# Designing a minibinder against a YkgJ family cysteine cluster protein

This target, a YkgJ family cysteine cluster protein from a marine sediment metagenome, mixes many long, charged side chains with scattered aromatic and aliphatic ones. Charged groups are comfortable in water and costly to bury, so the problem was to give a small binder a reason to settle in one place on such a surface.

Target sequence, possibly one domain of the protein: MASATEMISSSEMHHRQGERAMPKNSTTDTGKRDICRKVCKARCCRYVTVQIKAPKMKADFDELSWFLGHENISVYFEGRRWHVELRTRCKHLNRGNLCSIYETRPLVCRSYDVEECEYPARPKHDLQFDTQEKFDRWWNGKRERERRRRRRRARAARSG

Starting minibinder, 64 residues: DEERERYIEMAREGLRYIRENADDYGVDEGSELRPYLDERDEVRIAVILADGTIMRHRVKELMQ

Computed backbone of the complex, before any changes:
Amino acid sequence: MASATEMISSSEMHHRQGERAMPKNSTTDTGKRDICRKVCKARCCRYVTVQIKAPKMKADFDELSWFLGHENISVYFEGRRWHVELRTRCKHLNRGNLCSIYETRPLVCRSYDVEECEYPARPKHDLQFDTQEKFDRWWNGKRERERRRRRRRARAARSG
Amino acid sequence: DEERERYIEMAREGLRYIRENADDYGVDEGSELRPYLDERDEVRIAVILADGTIMRHRVKELMQ
């Protein structure tokens, strides 16, 4: 069991998953458009997310598994809320990785800034499933652990 | 140095909270808890399940 003095770096955590951390963004506002155009290539214009009700019943989790049977779908948990991500290109994204309606962008796009955006890397969500297989494995494991715990508690209550 | 000590104390608090509420966080005998500092310098606890699933909790969200 790890102690607080054994804290590992974000880079080490990502390496254990086969991932690499990117440098932190320190650019000014004047550099923001170049980052979007050349470096991140408008990553935030290539998906949408929908907040959903937290799954509670078996049928709710079964439905999420069904979503994940479709291409370009992810399910994630972040900030105590569940989300579905749909990877789809914005119609207004031009070939230069810039918004063709930049001056009249929707409010959600206008409020985005470099400090809150996904450069240099999209943060890892609290819990994320990019495939049906990983979600089903996790959900089946969760149910099995919960069943074992309920049996232990029932035995303890009868014995006590 | 003072900043490092602050991060360690947050990690200690997060570990304590998750251990006290282990059922809510899926922690069992096969689980590993790893504190780390994320890309935005926020302290997180990774709960690594036996099947390899990683759940990442921000300590400040645990503490409200």
């Amino acid at each position: 069991m790890a102690s607080a003095t054994e804290m590992i770096s974000s880079s080490e955590m990502h390496h254990r998953q086969g991932e690499r951390a990117m440098p932190k963004n320190s650019t000014t506002d004047t550099g923001k458009r170049d980052i979007c155009r050349k470096v991140c290539k408008a990553r935030c214009c290539r998906y949408v997310t929908v907040q959903i009700k937290a799954p509670k019943m078996k049928a709710d989790f079964d439905e999420l598994s069904w979503f994940l049977g479709h291409e370009n779908i992810s399910v994630y948990f972040e900030g105590r809320r569940w989300h579905v991500e749909l990877r789809t290109r914005c119609k207004h994204l031009n070939r230069g990785n810039l918004c063709s309606i930049y001056e009249t962008r929707p409010l959600v796009c206008r409020s985005y800034d470099v400090e809150e955006c996904e450069y240099p890397a999209r943060p890892k969500h609290d819990l994320q499933f990019d495939t049906q297989e990983k979600f089903d494995r996790w959900w089946n494991g969760k149910r099995e652990r919960e069943r074992r715990r309920r049996r232990r508690r029932a035995r303890a209550a009868r014995s006590g | 140095d003072e900043e490092r000590e602050r991060y360690i104390e947050m990690a200690r608090e997060g570990l304590r909270y998750i251990r006290e509420n282990a059922d809510d966080y899926g922690v069992d005998e096969g689980s590993e808890l790893r504190p780390y500092l994320d890309e935005r310098d926020e302290v997180r606890i990774a709960v690594i399940l036996a099947d390899g699933t990683i759940m990442r909790h921000r300590v400040k969200e645990l503490m409200q």

All structures and outcomes here came from computation, and none was checked by experiment. Each variant was built on and compared with the working design, the best one so far. At first this was the starting binder, which had no reliable predicted placement on the target.

## 1. R19→I

Binder R19, in the first helix, had no assignable contacts when it was exchanged for a branched hydrocarbon side chain. The variant's predicted binding paralleled that of the working design, which was kept. Its placement stayed uncertain, leaving no contacts to interpret.

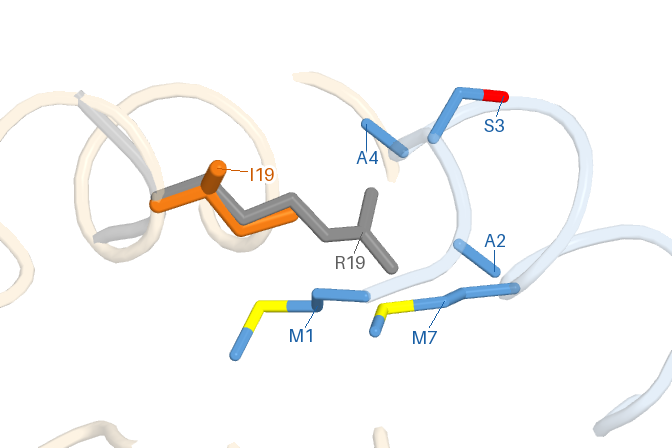
R19→I near target A4 and M7, with the old binder laid onto the new pose, the old side chain gray, the new one orange and target residues blue. Only one of the repeated predictions is pictured each time, with dashes for its possible hydrogen bonds; some don't hold up in repeat predictions, and the text doesn't count them.

## 2. P35→R/R56→S

This variant put a charge at P35 in the binder's first strand and removed one at R56 in its third. Neither had a known partner yet. Honestly, the prediction looked like a step backward. No dependable pose emerged, and the loss could not be assigned to either mutation.

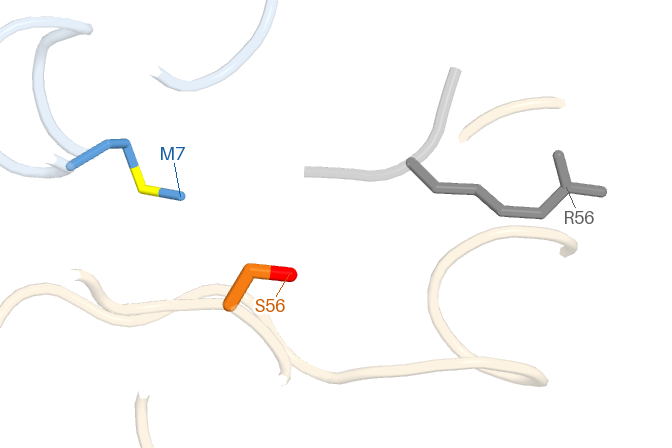
R56→S near target M7, with the old binder laid onto the new pose.

## 3. R58→L

Leucine replaced binder R58, a third-strand residue whose contacts were still undefined. Taken on its own, the mutation appeared to disfavor predicted binding. The complex remained too uncertain to show why.

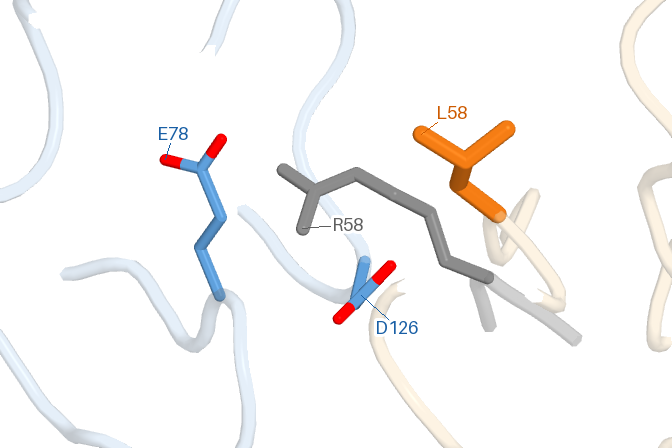
R58→L with target E78 and D126.

## 4. D23→A

Binder D23, in the loop after the first helix and with no established partner, lost its carboxylate. The variant was predicted to underperform the working design. It too lacked a credible pose, so any role for the acid remained a guess.

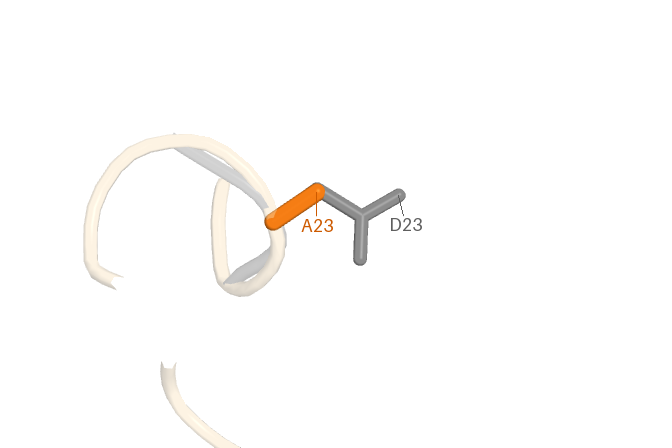
D23→A, with the old binder laid onto the new pose and no target residue close enough to draw.

## 5. L49→Y

L49, in the binder's second strand, had no defined contacts before it became tyrosine. In the model this looked like an improvement, and the variant became the working design. The binder now had a credible pose, with Y49 resting against target R145. An aromatic ring offers arginine a broad, electron-rich face, which may have helped fix the binder in place.

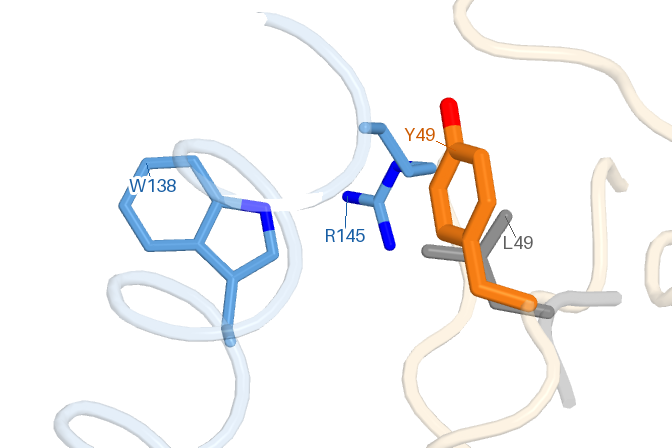
L49→Y with target W138 and R145.

## 6. D38→S

Binder D38, in the first strand, only grazed target S10 and P123. By itself, the change to serine appeared to disfavor predicted binding strongly, and the pose became unreliable. Such light contacts did not explain so large a loss. The aspartate may have supported the binder's local shape or its overall attraction to a basic target.

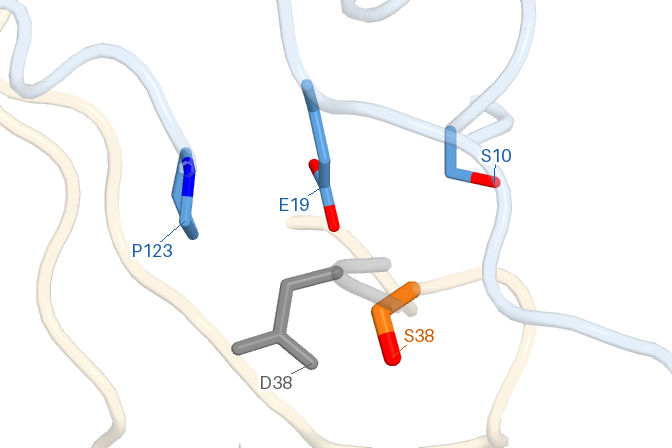
D38→S with target S10, E19 and P123.

## 7. R12→K/R40→W

Binder R12, in the first helix, had no lasting target contact. R40, in a loop, hydrogen-bonded to the backbone of target E115 and C117 and lay against P123. The variant's predicted binding roughly matched the working design's, and it was not adopted.

K12 stayed free, while W40 leaned on target R20 and P123 in a shifted pose. Binder P35 lost its contact with target M7, and binder R44 its hydrogen bond to the K124 backbone. New packing may simply have offset what was lost.

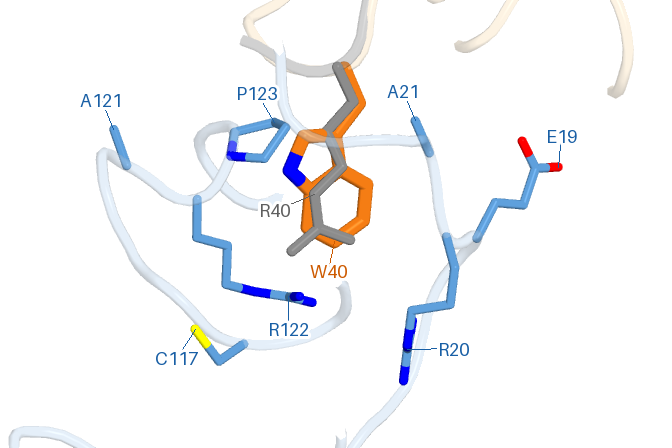
R40→W with target R20, C117, A121 and P123.

## 8. D23→E

In the working design, binder D23 lay against target R149 and formed a salt bridge with R152. Glutamate kept the charge and added one methylene. Honestly, the mutant looked like a step backward in the prediction, and its placement was no longer dependable. Charge alone was evidently insufficient, perhaps because aspartate's shorter reach suited this loop.

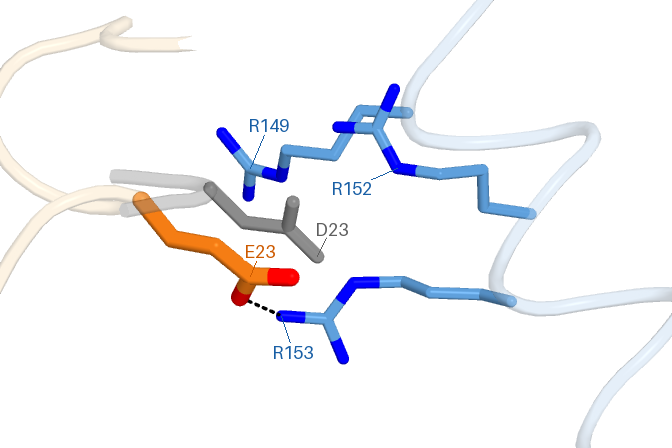
D23→E with target R149, R152 and R153.

## 9. P35→R

Binder P35 sat against target M7 and shared a backbone hydrogen bond with target I8. Taken alone, arginine here appeared to weaken predicted binding greatly, leaving no trustworthy pose. Proline's ring restricts the backbone and may have held this segment in shape against the target's N-terminal stretch. A flexible cation would also be a poor partner for methionine.

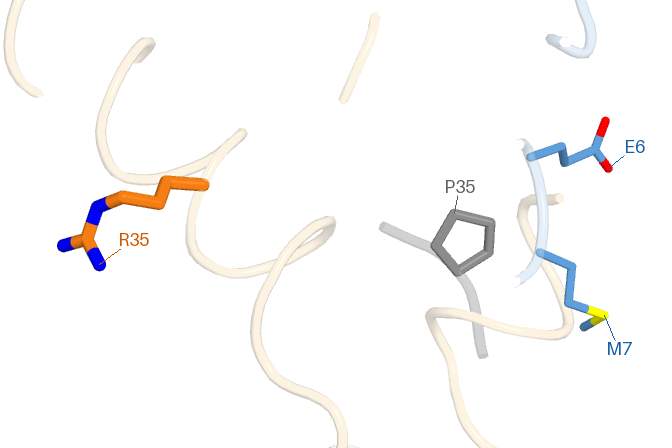
P35→R near target E6 and M7, with the variant laid onto the earlier design's pose.

## 10. R44→Y/R58→Y

Both arginines, in the binder's second and third strands, formed salt bridges with target D126. R44 also hydrogen-bonded to the target's K124 backbone, and R58 paired with its E78. The variant was predicted to underperform the working design by a wide margin and had no reliable pose. Removing both cations from this acidic patch was a plausible cause, though their shares could not be separated.

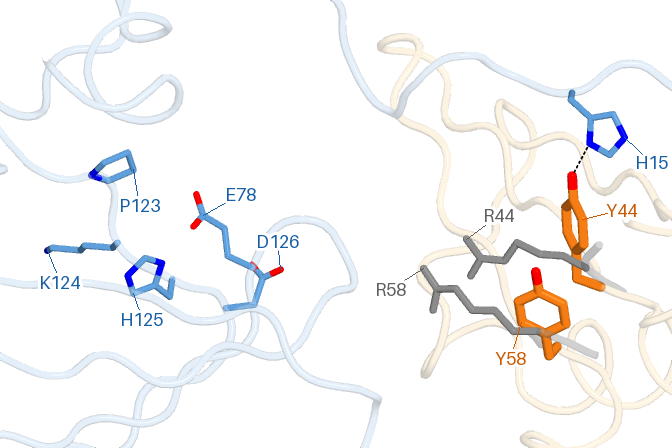
R44→Y/R58→Y with target E78, K124 and D126.

## 11. D28→L/R56→H

Binder loop residue D28 formed a salt bridge with target R148. Binder R56 lay along target K124 and D126, hydrogen-bonded to the H125 backbone and paired its own backbone with D126. The modelled result looked like a long step backward, with no settled placement. Either the missing acid or histidine's shorter reach along the target strand could have been responsible.

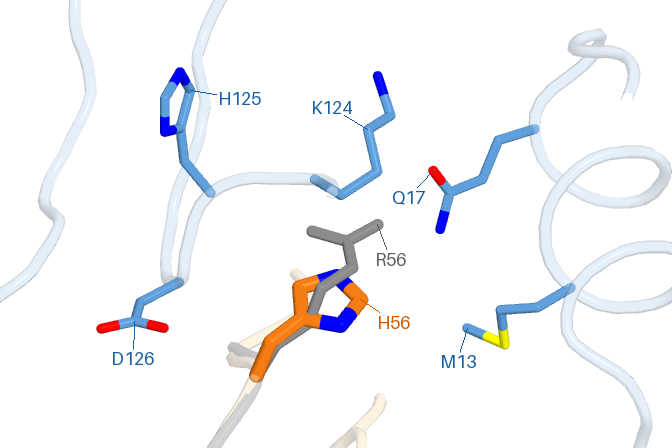
R56→H near target K124, H125 and D126, with the variant laid onto the earlier design's pose.

## 12. R44→E

This mutation reversed the charge of binder R44, which bridged to target D126 and hydrogen-bonded to the K124 backbone. On its own, it appeared to disfavor predicted binding severely, and the pose lost its definition. Glutamate could not donate that hydrogen bond and would likely repel D126. Together with variant 10, this suggested that position 44 needed a positive hydrogen-bond donor.

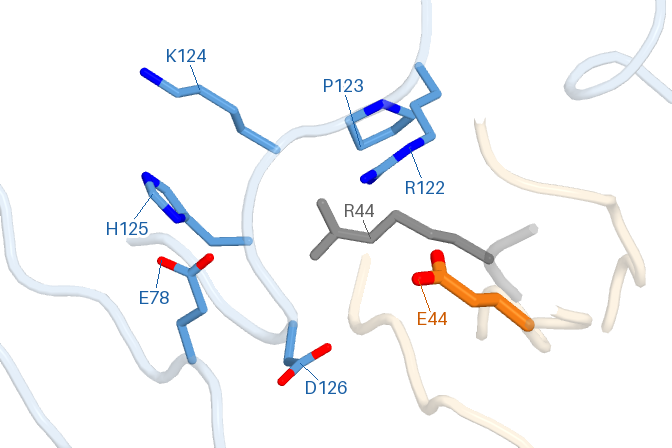
R44→E with target E78, K124 and D126.

## 13. G26→D

Binder G26, in the same loop as D23, made only glancing contact with target R145. The aspartate variant's predicted binding far outperformed that of the working design, and it was carried forward.

D26 nestled against target R145 and formed salt bridges with R145 and R149. These arginines lie one helical turn apart, so a single carboxylate could engage both, which probably drove the gain. Binder D28 also came against R145, and binder T53 against target F129. The binder's D51–R145 and R58–D126 salt bridges to the target disappeared, as did an unfavorable approach of binder E61 to target D126.

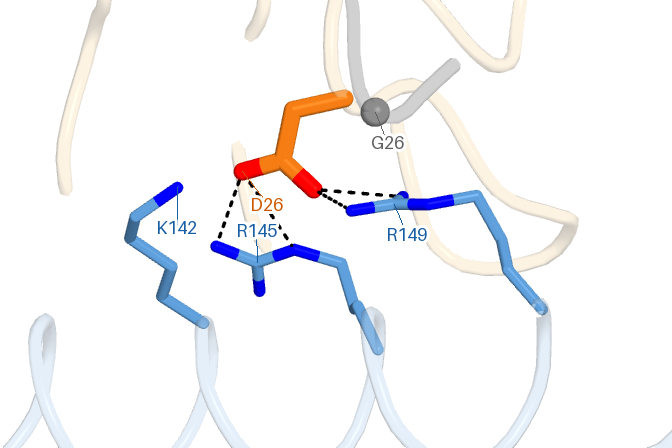
G26→D with target K142, R145 and R149.

## 14. D41→S

Binder D41, in the second strand, formed a salt bridge with target R20. Honestly, serine looked like a wash in the prediction, and the working design stood. S41 found no steady partner and the pose shifted. The bridge seemed dispensable, as ion pairs often are when water can compete for them.

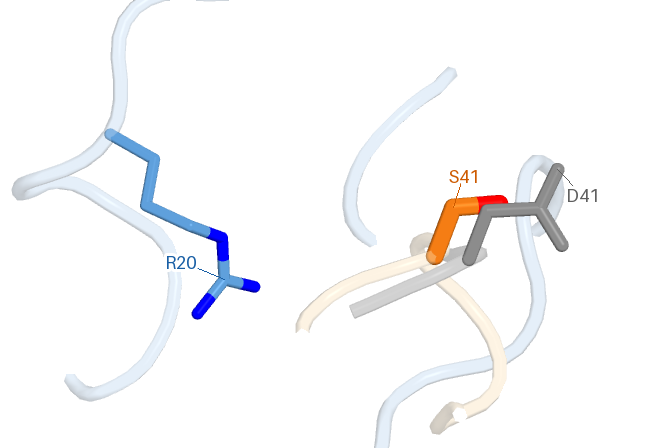
D41→S with target R20.

## 15. D51→T

Binder loop residue D51 rested on target R137 and hydrogen-bonded to the W138 backbone. Taken on its own, threonine appeared to disfavor predicted binding. It kept the R137 contact but lost the hydrogen bond, suggesting that the carboxylate mattered here. Binder R34 gained contact with target I8 and binder R58 recovered its bridge to D126, without making up the deficit.

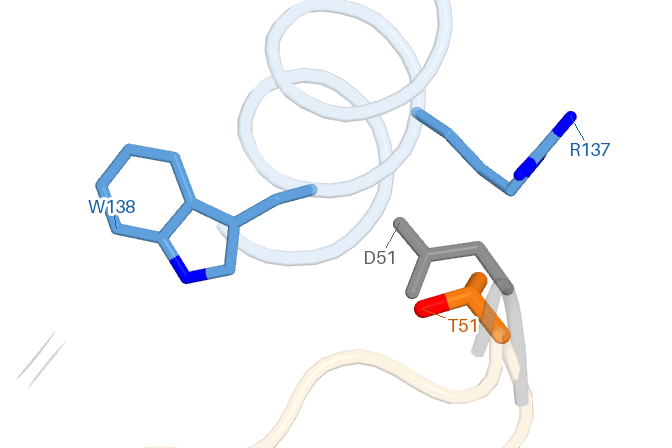
D51→T with target R137 and W138.

## 16. Y49→L

Binder Y49, which lay against target R145, was returned to leucine with D26 now present. The variant was predicted to underperform the working design. L49 only brushed target W138 and R145, and binder D28 lost its contact with R145. This agreed with variant 5 and suggested that the ring helped organize the contacts around that arginine.

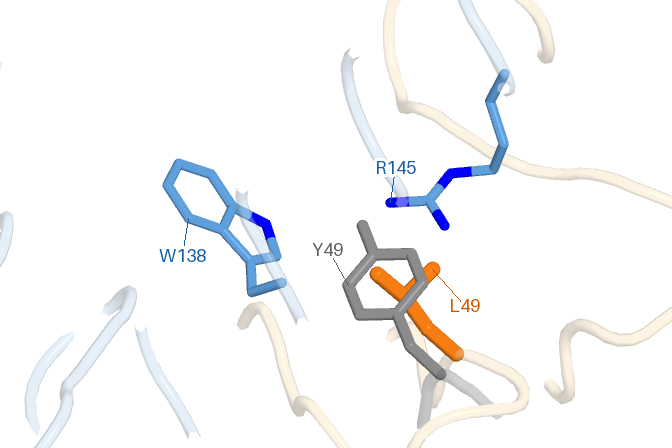
Y49→L with target W138 and R145.

## 17. D23→E/P35→L

Binder D23 now lay against target R149 and bridged to R152 and R153, while binder P35 only skimmed target M7 and I8. The double mutant looked like a step backward in the model.

In a shifted pose, E23 kept R149 and R153 but lost R152. L35 packed against target I8, and binder D41 gained a salt bridge with target R16. The result fitted earlier losses at both positions but isolated neither mutation.

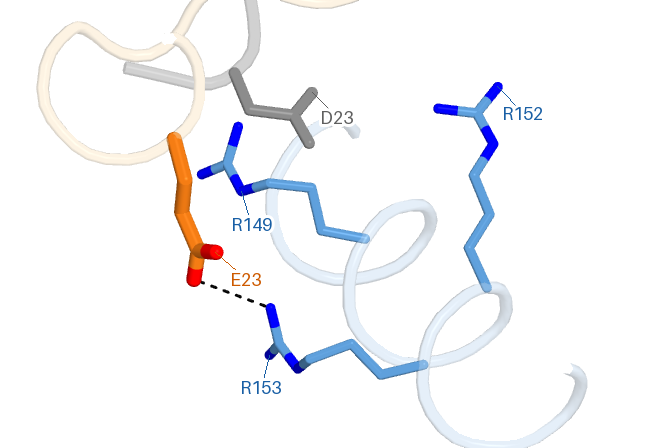
D23→E with target R149, R152 and R153.

## 18. E29→Y

Binder loop residue E29 had no persistent target contact. In isolation, tyrosine appeared neutral for predicted binding and was not kept. The pose shifted, but Y29 found no partner either, so the ring presumably had nothing to contribute from this position.

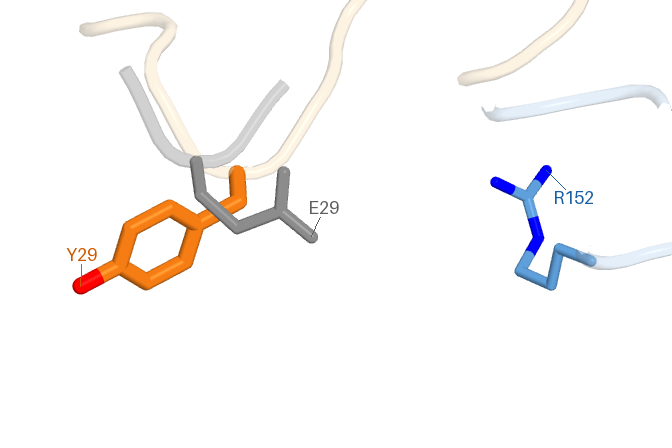
E29→Y with target R152.

## 19. Y7→K/R58→H

Neither Y7, in the binder's first helix, nor R58, in its third strand, held a steady target contact at this stage. The variant's predicted binding outperformed that of the working design, which it replaced.

K7 just grazed target M7, and H58 remained free. The gains lay elsewhere: binder R34 packed against target M13, while binder E39 hydrogen-bonded to target S10 and rested on P123. The effect therefore seemed indirect, and neither mutation could be credited alone.

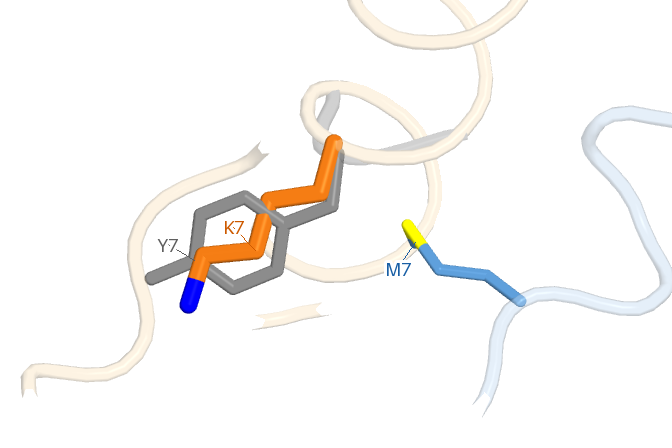
Y7→K near target M7, with the old binder laid onto the new pose.

## What the predictions favor at this site

The best design carried Y7→K/G26→D/L49→Y/R58→H. It was predicted to bind far better than the starting binder, with a confidently modelled interface.

Final sequence: DEERERKIEMAREGLRYIRENADDYDVDEGSELRPYLDERDEVRIAVIYADGTIMRHHVKELMQ

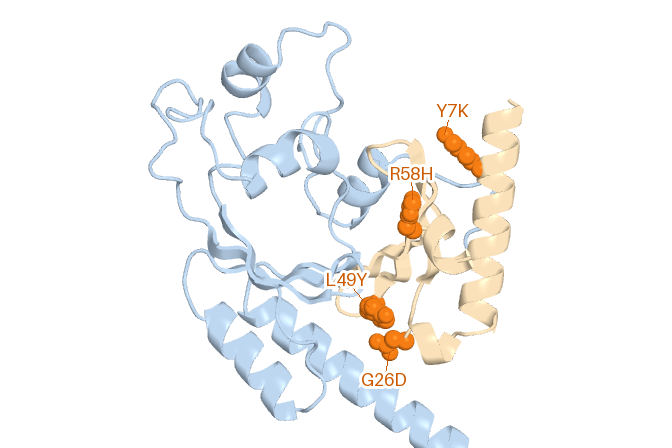
The whole final complex, with the target pale blue, the binder pale orange and side chains that differ from the start shown as orange spheres.

The predictions favored short acids facing the target's arginine-rich helix, with binder D26 at R145 and R149, and D23 at R149 and R153. They also favored an aromatic ring at binder position 49 against R145, and aspartate at 51 beside R137 and W138.

The target strand around D126 called for the opposite charge. Binder R44 supplied a salt bridge there, while R56 paired with the strand's backbone and reached target H14 and E19, although R56 was never changed alone. Packing completed the modelled interface through positions that were not varied: binder Y36, A46 and I48 on target M13, L37 and V43 on M7, T53 on F129 and W138, and M55 on F77 and L127.

The predictions argued against reversing the charge at binder position 44, lengthening or removing the acid at 23, putting arginine in place of P35, or trading D38 for serine despite its modest contacts. Positions 29 and 41 tolerated the substitutions tried. Overall, the models favored matching charge patch by patch, with side chains of the right reach.